# A minibinder for dethiobiotin synthetase, one side chain at a time

A tryptophan sits in a loop at one end of this site on dethiobiotin synthetase from Gammaproteobacteria. Beside it run a strand edge and helices bearing hydrophobic and acidic side chains.

Target sequence: MKNCILVPIDLSHEANFDLIFSATTTLARRHNAKLHLLTVVPTEISVWPYVPQNFVGEAQKLSESQLAELARLEYADDISWTSEAVIGPIAQTIVKRAHDIGAGLIAIGSHDPKVRDLLLGGTADRVLRRTRCSVLVLRHGDCWEWC

Starting minibinder, 69 residues: MKAELIYEDENIRVYRIRARDPNGRRRYEIFIVLDKEGKRAFILIILSYIYKGREITHIAKIIGYRLPQ

Folding the sequences together gives this model.
């Protein structure tokens, strides 16, 4: 079923949370869609031989737990959602996960509000260039009311 | 701001740097893991902040690289 929306969440940009959670709530209700939240821990790791192997697993568990707690805070009980944390390159991970879960839509924040002039955020730009999935880019300062 | 040695075994050293933004709303911890034999580092940046009365702790970045000679 393509009633799944991938919702990448950058936990470093809490200024986007209200916008993203409001918009995805409306989308989920209107389309009876399931939301898959994804946070990516950005890395280009040069692995060295003494790093404990369980570190990656613990980092993913912590990040997913934080994302899940945020989702429980923000979403009402009628919203069907799941959450996931992945360590890797941000845009490539988003594109791959949208493909792997068969998402019909990616709902993504555009950028840090401080970097507003003329530029689409780097992650959103890279996702748009690489995905075959429809993308909704959410921006602050528009007149569209989600709630 | 000084790096604090917080862990050491036969293979690695781990240093921690703590910082806050000027308003104290965001707290950063930077962990630097150094290979005792090698020329590699592993850096973990953790960000913490309060959002709607709850503390969020987030792994903001993981970096691995070779150390210069």
């Amino acid at each position: 079923m393509k009633n799944c929306i991938l919702v990448p969440i950058d936990l470093s940009h809490e200024a986007n949370f209200d916008l993203i959670f409001s918009a995805t709530t409306t989308l989920a209700r209107r389309h009876n869609a399931k939301l898959h939240l994804l946070t990516v821990v950005p890395t280009e790791i040069s692995v060295w031989p003494y790093v404990p192997q369980n570190f990656v697993g613990e980092a993913q568990k912590l990040s997913e737990s934080q994302l899940a707690e945020l989702a429980r805070l923000e979403y009402a009980d009628d919203i069907s959602w799941t959450s996931e944390a992945v360590i890797g390159p941000i845009a490539q991970t988003i594109v791959k996960r949208a493909h792997d879960i068969g998402a019909g839509l990616i709902a993504i924040g555009s950028h840090d509000p401080k970097v507003r002039d003329l530029l689409l955020g780097g992650t959103a730009d890279r996702v748009l260039r690489r995905t075959r999935c429809s993308v909704l880019v959410l921006r602050h300062g528009d007149c569209w009311e989600w709630c | 701001m000084k790096a604090e040695l917080i862990y050491e075994d036969e293979n690695i050293r781990v240093y921690r740097i703590r910082a806050r933004d000027p308003n104290g709303r965001r707290r950063y911890e930077i962990f630097i893991v150094l290979d005792k034999e090698g020329k590699r580092a592993f850096i973990l940046i953790i960000l913490s902040y309060i959002y709607k009365g709850r503390e969020i702790t987030h792994i903001a970045k993981i970096i691995g690289y070779r150390l210069p000679q």

All structures and binding changes here are computed, and none is measured at the bench. Each round makes replacements in the binder and is compared with the parent sequence, the best design so far.

## Around the tryptophan loop and the strand edge

Round 1. Binder D35 and R40 lie against target W48, D35 also against Y50, and binder I62 rests on target V41 and I87. What do D35W, R40T and I62L do together?

Prediction: Computed binding goes down, and the parent sequence stays. W35 meets target F55, T40 meets Y50, and L62 leaves the strand edge for V51. Lost strand pairing may be the cost, though no single replacement can be blamed.

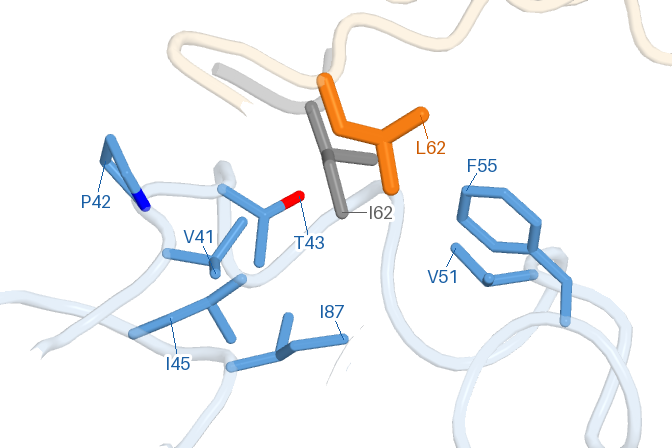
I62L near target V41, V51 and I87, with the old side chain gray, the new one orange and target residues blue. These views use one predicted model apiece and draw its polar contacts as dashes; only those that persist from model to model count as bonds in the text.

Round 2. What about R40Y alone, at the arginine that touches target W48?

Prediction: The variant is expected to be a stronger binder and becomes the parent sequence. Y40 lies against target V47 and Y50, and binder G64 gains backbone hydrogen bonds to target E44 and S46. An aromatic ring probably suits this hydrophobic loop.

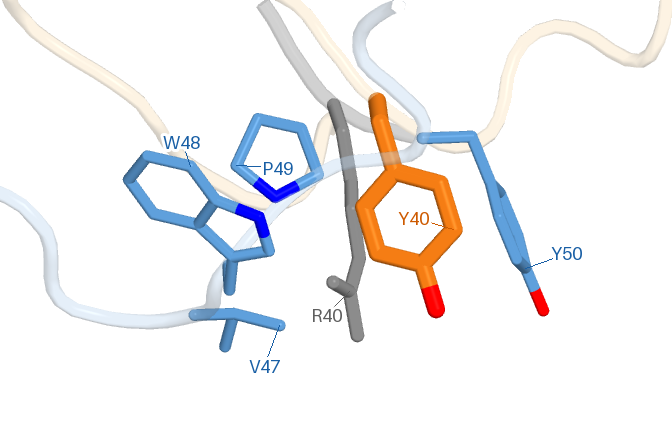
R40Y beside target V47, W48 and Y50.

Round 3. Binder I56 grazes target Q66 and L70, I59 covers target V41, A59 and L62, and G64 pairs with the target backbone. How do I56L, I59V and G64V fare?

Prediction: Computed binding holds about level, and none is kept. V59 loses target L62, while V64 trades its backbone bonds for contact with target I45 and W48. Gains and losses may cancel.

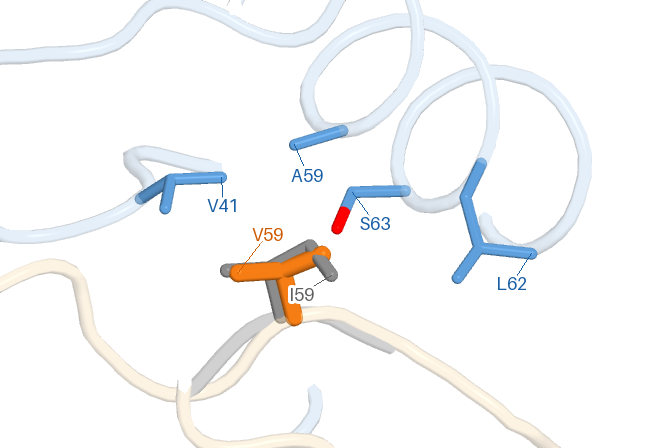
I59V beside target V41, A59 and L62.

Round 4. Binder L47 rests on target S12, E55 brushes target Q66, and Y65 brushes target S46 and V47. What follows from L47E, E55H and Y65L?

Prediction: The predicted effect is positive, and all three are carried forward. E47 hydrogen-bonds to target S12 in place of binder H58, and binder I56 settles against target Q66, while H55 and L65 remain peripheral. A polar partner plausibly suits the serine, but its share is not isolated.

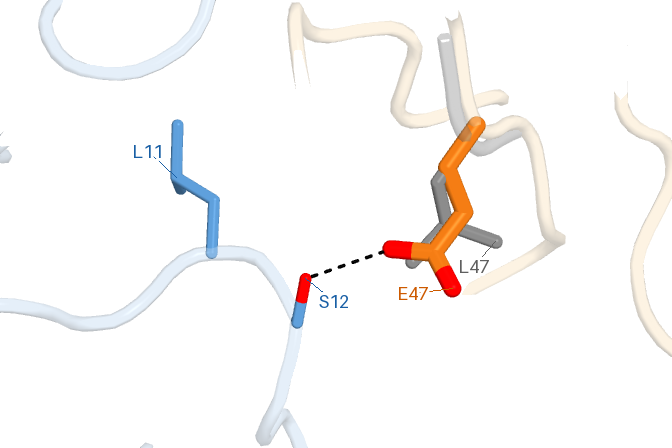
L47E beside target L11 and S12.

## The acidic patch and its neighbours

Round 5. Binder K52, in a loop, forms salt bridges with target D18 and E74. What happens with K52Y?

Prediction: By the model, this variant is far less likely to bind, and it is dropped. No reliable bound arrangement emerges, perhaps because tyrosine has no positive charge to offer the carboxylates.

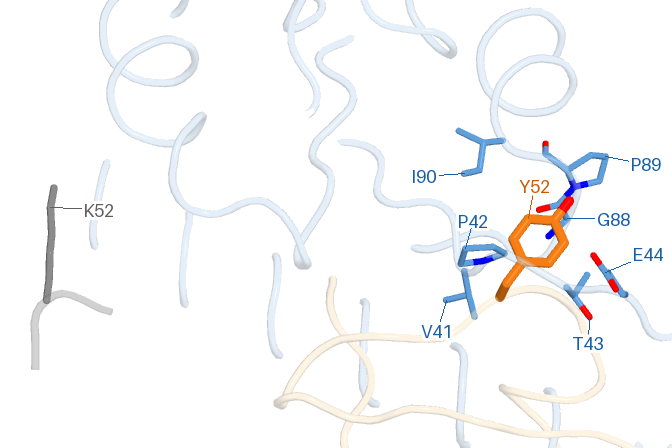
K52Y laid onto the parent's pose, with target V41, P42, T43 and E44.

Round 6. Binder Y51, on strand 4, lies against target E14, F17 and L70 and hydrogen-bonds to D18 and E74. How does Y51V compare?

Prediction: A weaker binder is expected, so tyrosine stays. V51 retains only target E14, apparently lacking both the reach of the ring and its hydroxyl.

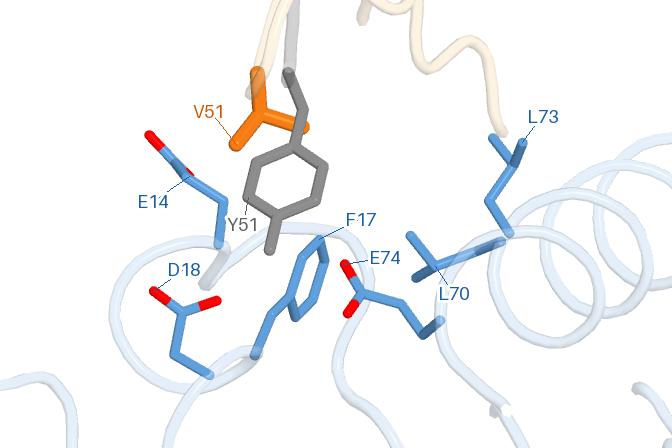
Y51V among target E14, F17, D18 and L70.

Round 7. Binder F42 nestles among target W48, V51 and F55, K52 pairs with the acidic patch, and the backbone of T57 bonds to target Q66. What of F42Y, K52H and T57S?

Prediction: Computed binding falls sharply, and the set is discarded. The binder cannot be placed with confidence. Losing the charge at 52 is one possible cause.

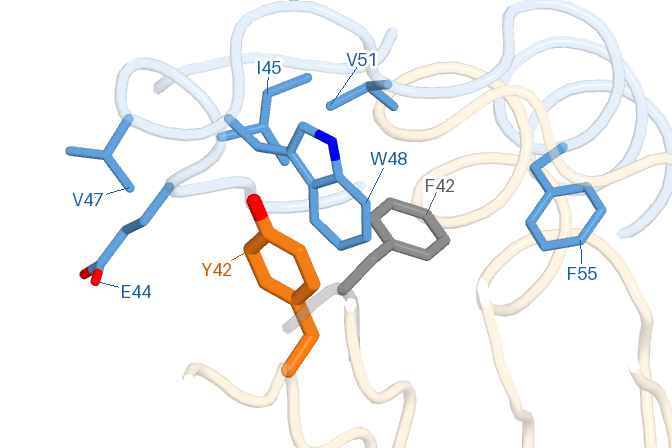
F42Y laid onto the parent's pose, with target W48, V51 and F55.

Round 8. What if only that threonine, bonded to target Q66, changes, as T57N?

Prediction: The predicted effect is strongly negative, with no dependable complex, and T57 remains. A backbone contact does not explain this. Possibly the branched threonine helps strand 5 hold its shape.

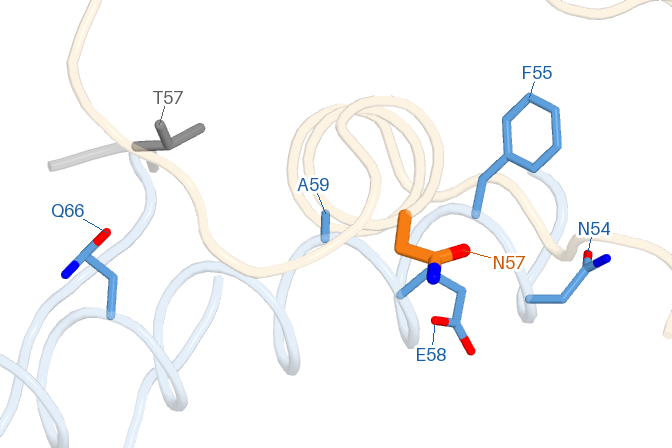
T57N laid onto the parent's pose, with target F55, E58 and Q66.

Round 9. Back at the lysine facing target D18 and E74, what does K52L do?

Prediction: This variant is expected to be a much weaker binder and is set aside. Its placement is again uncertain. Neither an aromatic nor an aliphatic side chain stands in for lysine, which points to charge.

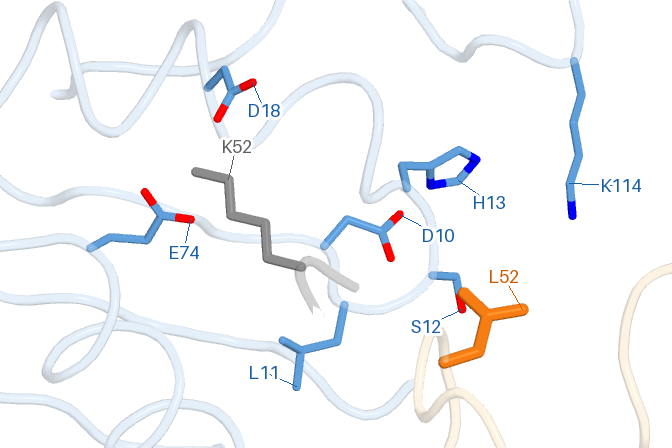
K52L laid onto the parent's pose, with target S12, D18 and E74.

Round 10. Binder R26, in another loop, forms a salt bridge with target E14 and bonds to the backbone of S12. Where does R26D lead?

Prediction: Computed binding drops, and arginine is retained. D26 makes no lasting target contact, presumably because the glutamate repels it.

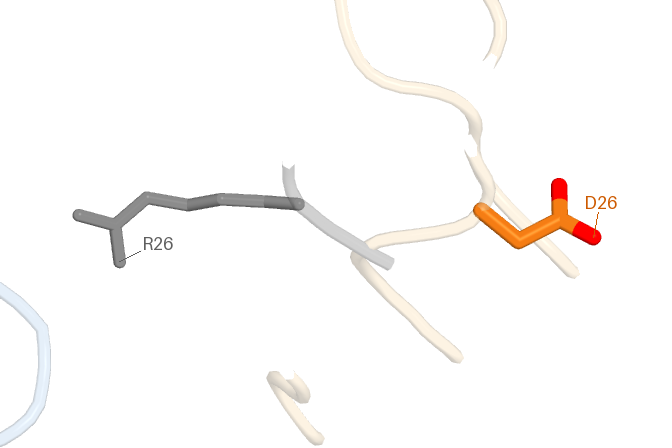
R26D, with the old binder laid onto the new pose and no target residue near enough to draw.

## Along binder strands 4 and 5

Round 11. Binder D35 now only skims target Y50, F42 meets target W48, V51 and F55, and I59 meets target V41, A59 and L62. What comes of D35A, F42V and I59R?

Prediction: Binding is far less likely, by the model, and the parent sequence stands. A35 loses touch, V42 keeps only target V51, and R59 loses target L62. Thinner packing and a charge in hydrophobic surroundings could both contribute.

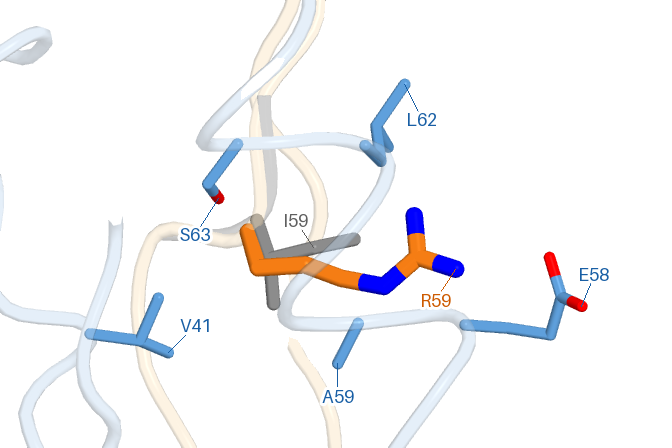
I59R beside target V41, A59 and L62.

Round 12. Binder I62 covers target V41 and I87 while its backbone pairs with P42 and E44. What is the effect of I62S?

Prediction: The predicted effect is negative, so isoleucine stays. S62 keeps the pairing and hydrogen-bonds to target T43, but loses V41 and I87. Hydrophobic cover seems to matter beyond the backbone bonds.

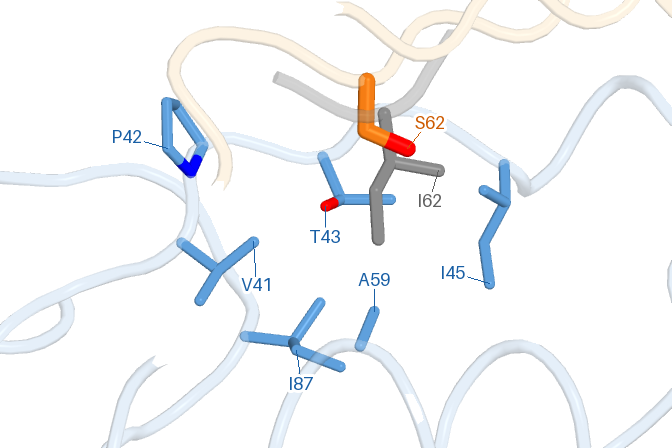
I62S beside target V41, T43 and I87.

Round 13. Next door, binder I63 lightly touches target E44 and I45. How about I63M?

Prediction: Computed binding is essentially unchanged, and the replacement is not kept. M63 is just as marginal, suggesting that this side chain contributes little.

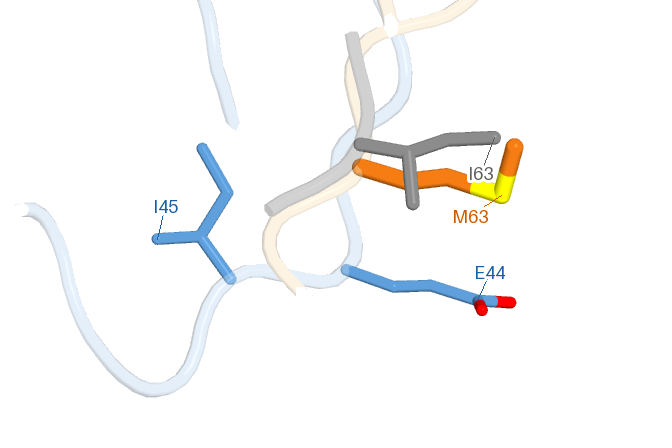
I63M beside target E44 and I45.

Round 14. Binder F42 contacts target W48, V51 and F55, E47 bonds to target S12, and Y51 spans target F17, L70 and the acidic patch. What do F42L, E47Q and Y51K bring?

Prediction: A far weaker binder is expected, and none is adopted. L42 loses target W48, Q47 loses the serine bond, and K51 holds only target E14 and F17. Round 6 makes position 51 a suspect, though all three may contribute.

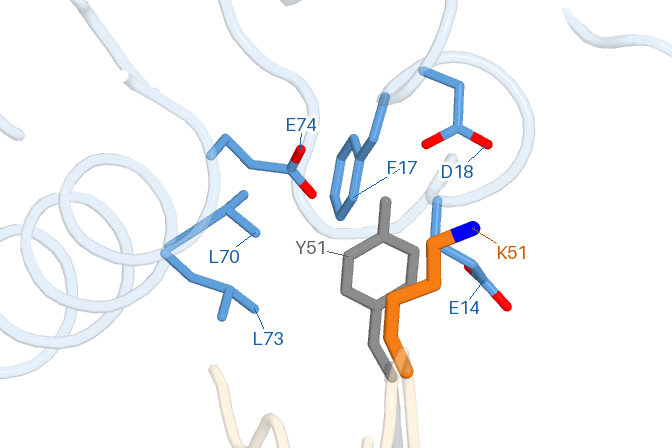
Y51K among target E14, F17, D18 and E74.

Round 15. And F42M alone, in that cluster of target W48, V51 and F55?

Prediction: The variant is about as likely to bind, by the model, and F42 stays. M42 lies against target P52 and F55, so a long, flexible hydrophobic chain can apparently substitute for the ring.

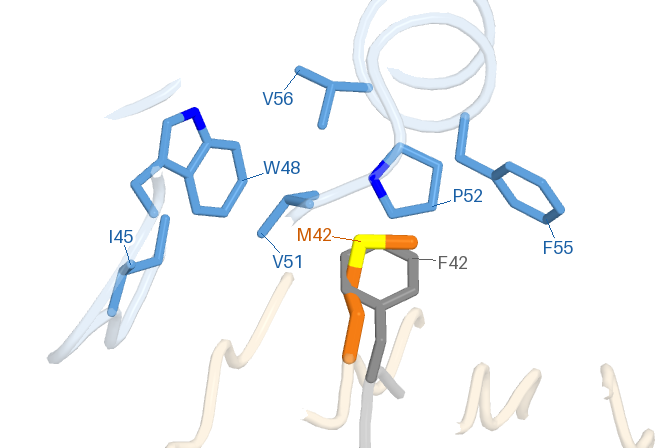
F42M among target W48, P52 and F55.

Round 16. Binder I59 sits against target V41, A59 and L62, its backbone bonded to S63. What does I59A change?

Prediction: Computed binding goes up, giving a new parent sequence. The alanine keeps all those partners except L62, which binder I46 picks up. Binder V14 reaches target F55, and binder H58 regains its bond to target S12. A smaller side chain may let the sheet settle closer.

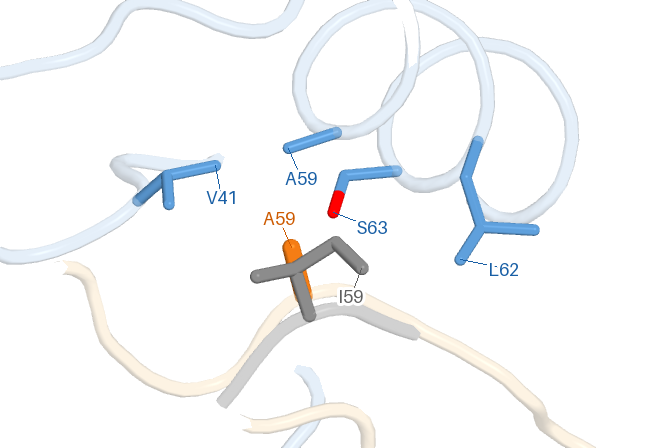
I59A beside target V41, A59, L62 and S63.

Round 17. Binder I46 touches target L62, I56 touches target Q66, and G64 pairs with target E44 and S46. How do I46F, I56Y and G64V turn out?

Prediction: The model makes binding less likely, and the set is left out. F46 adds target A59 and Y56 adds target E69 and L70, but V64 loses the backbone pairing and binder Y40 slips off target V47 and P49. Those losses may outweigh the gains, although G64V also appears in the neutral round 3.

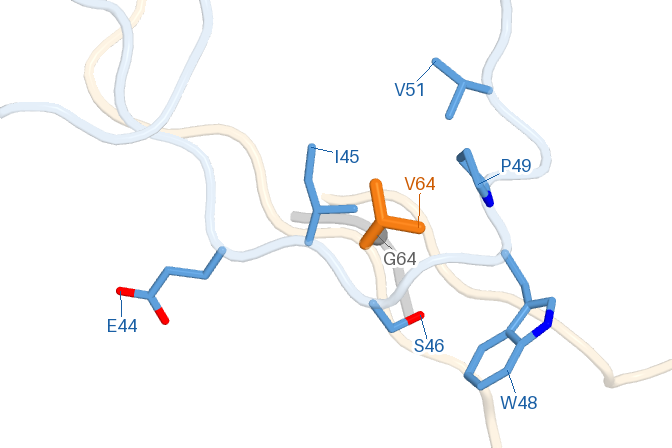
G64V beside target E44, S46 and W48.

## The whole interface

The best design comes from round 16 and carries R40Y, L47E, E55H, I59A and Y65L. It is expected to be a far stronger binder than the start, and its interface is predicted with confidence.

Final sequence: MKAELIYEDENIRVYRIRARDPNGRRRYEIFIVLDKEGKYAFILIIESYIYKGRHITHAAKIIGLRLPQ

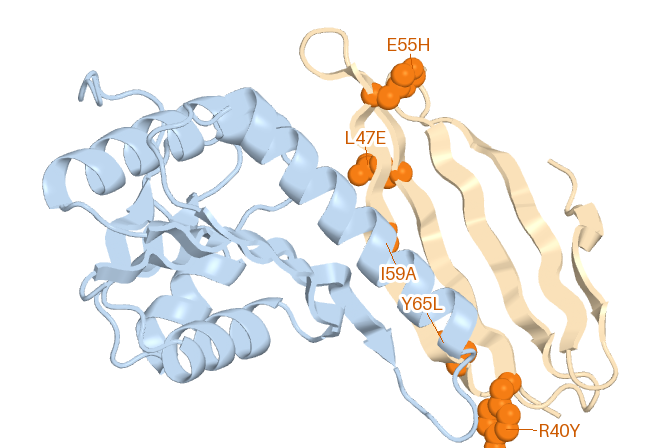
The final complex, with the target pale blue, the binder pale orange and side chains that differ from the start as orange spheres.

So what does this target want? At its acidic patch, the predictions favor positive charges at binder positions 26 and 52, with tyrosine at 51. Around its tryptophan loop and F55, they favor tyrosine at binder position 40 and phenylalanine or methionine at 42. Along binder strand 5, they favor threonine at 57, a small alanine at 59 and a hydrophobic isoleucine at 62, whose backbone pairs with the target's strand edge. Glutamate at 47 and glycine at 64 fit the modelled interface, though neither is tested alone.

The predictions argue against removing or reversing those positive charges, shrinking binder Y51, placing asparagine at 57, or putting a small polar side chain at 62.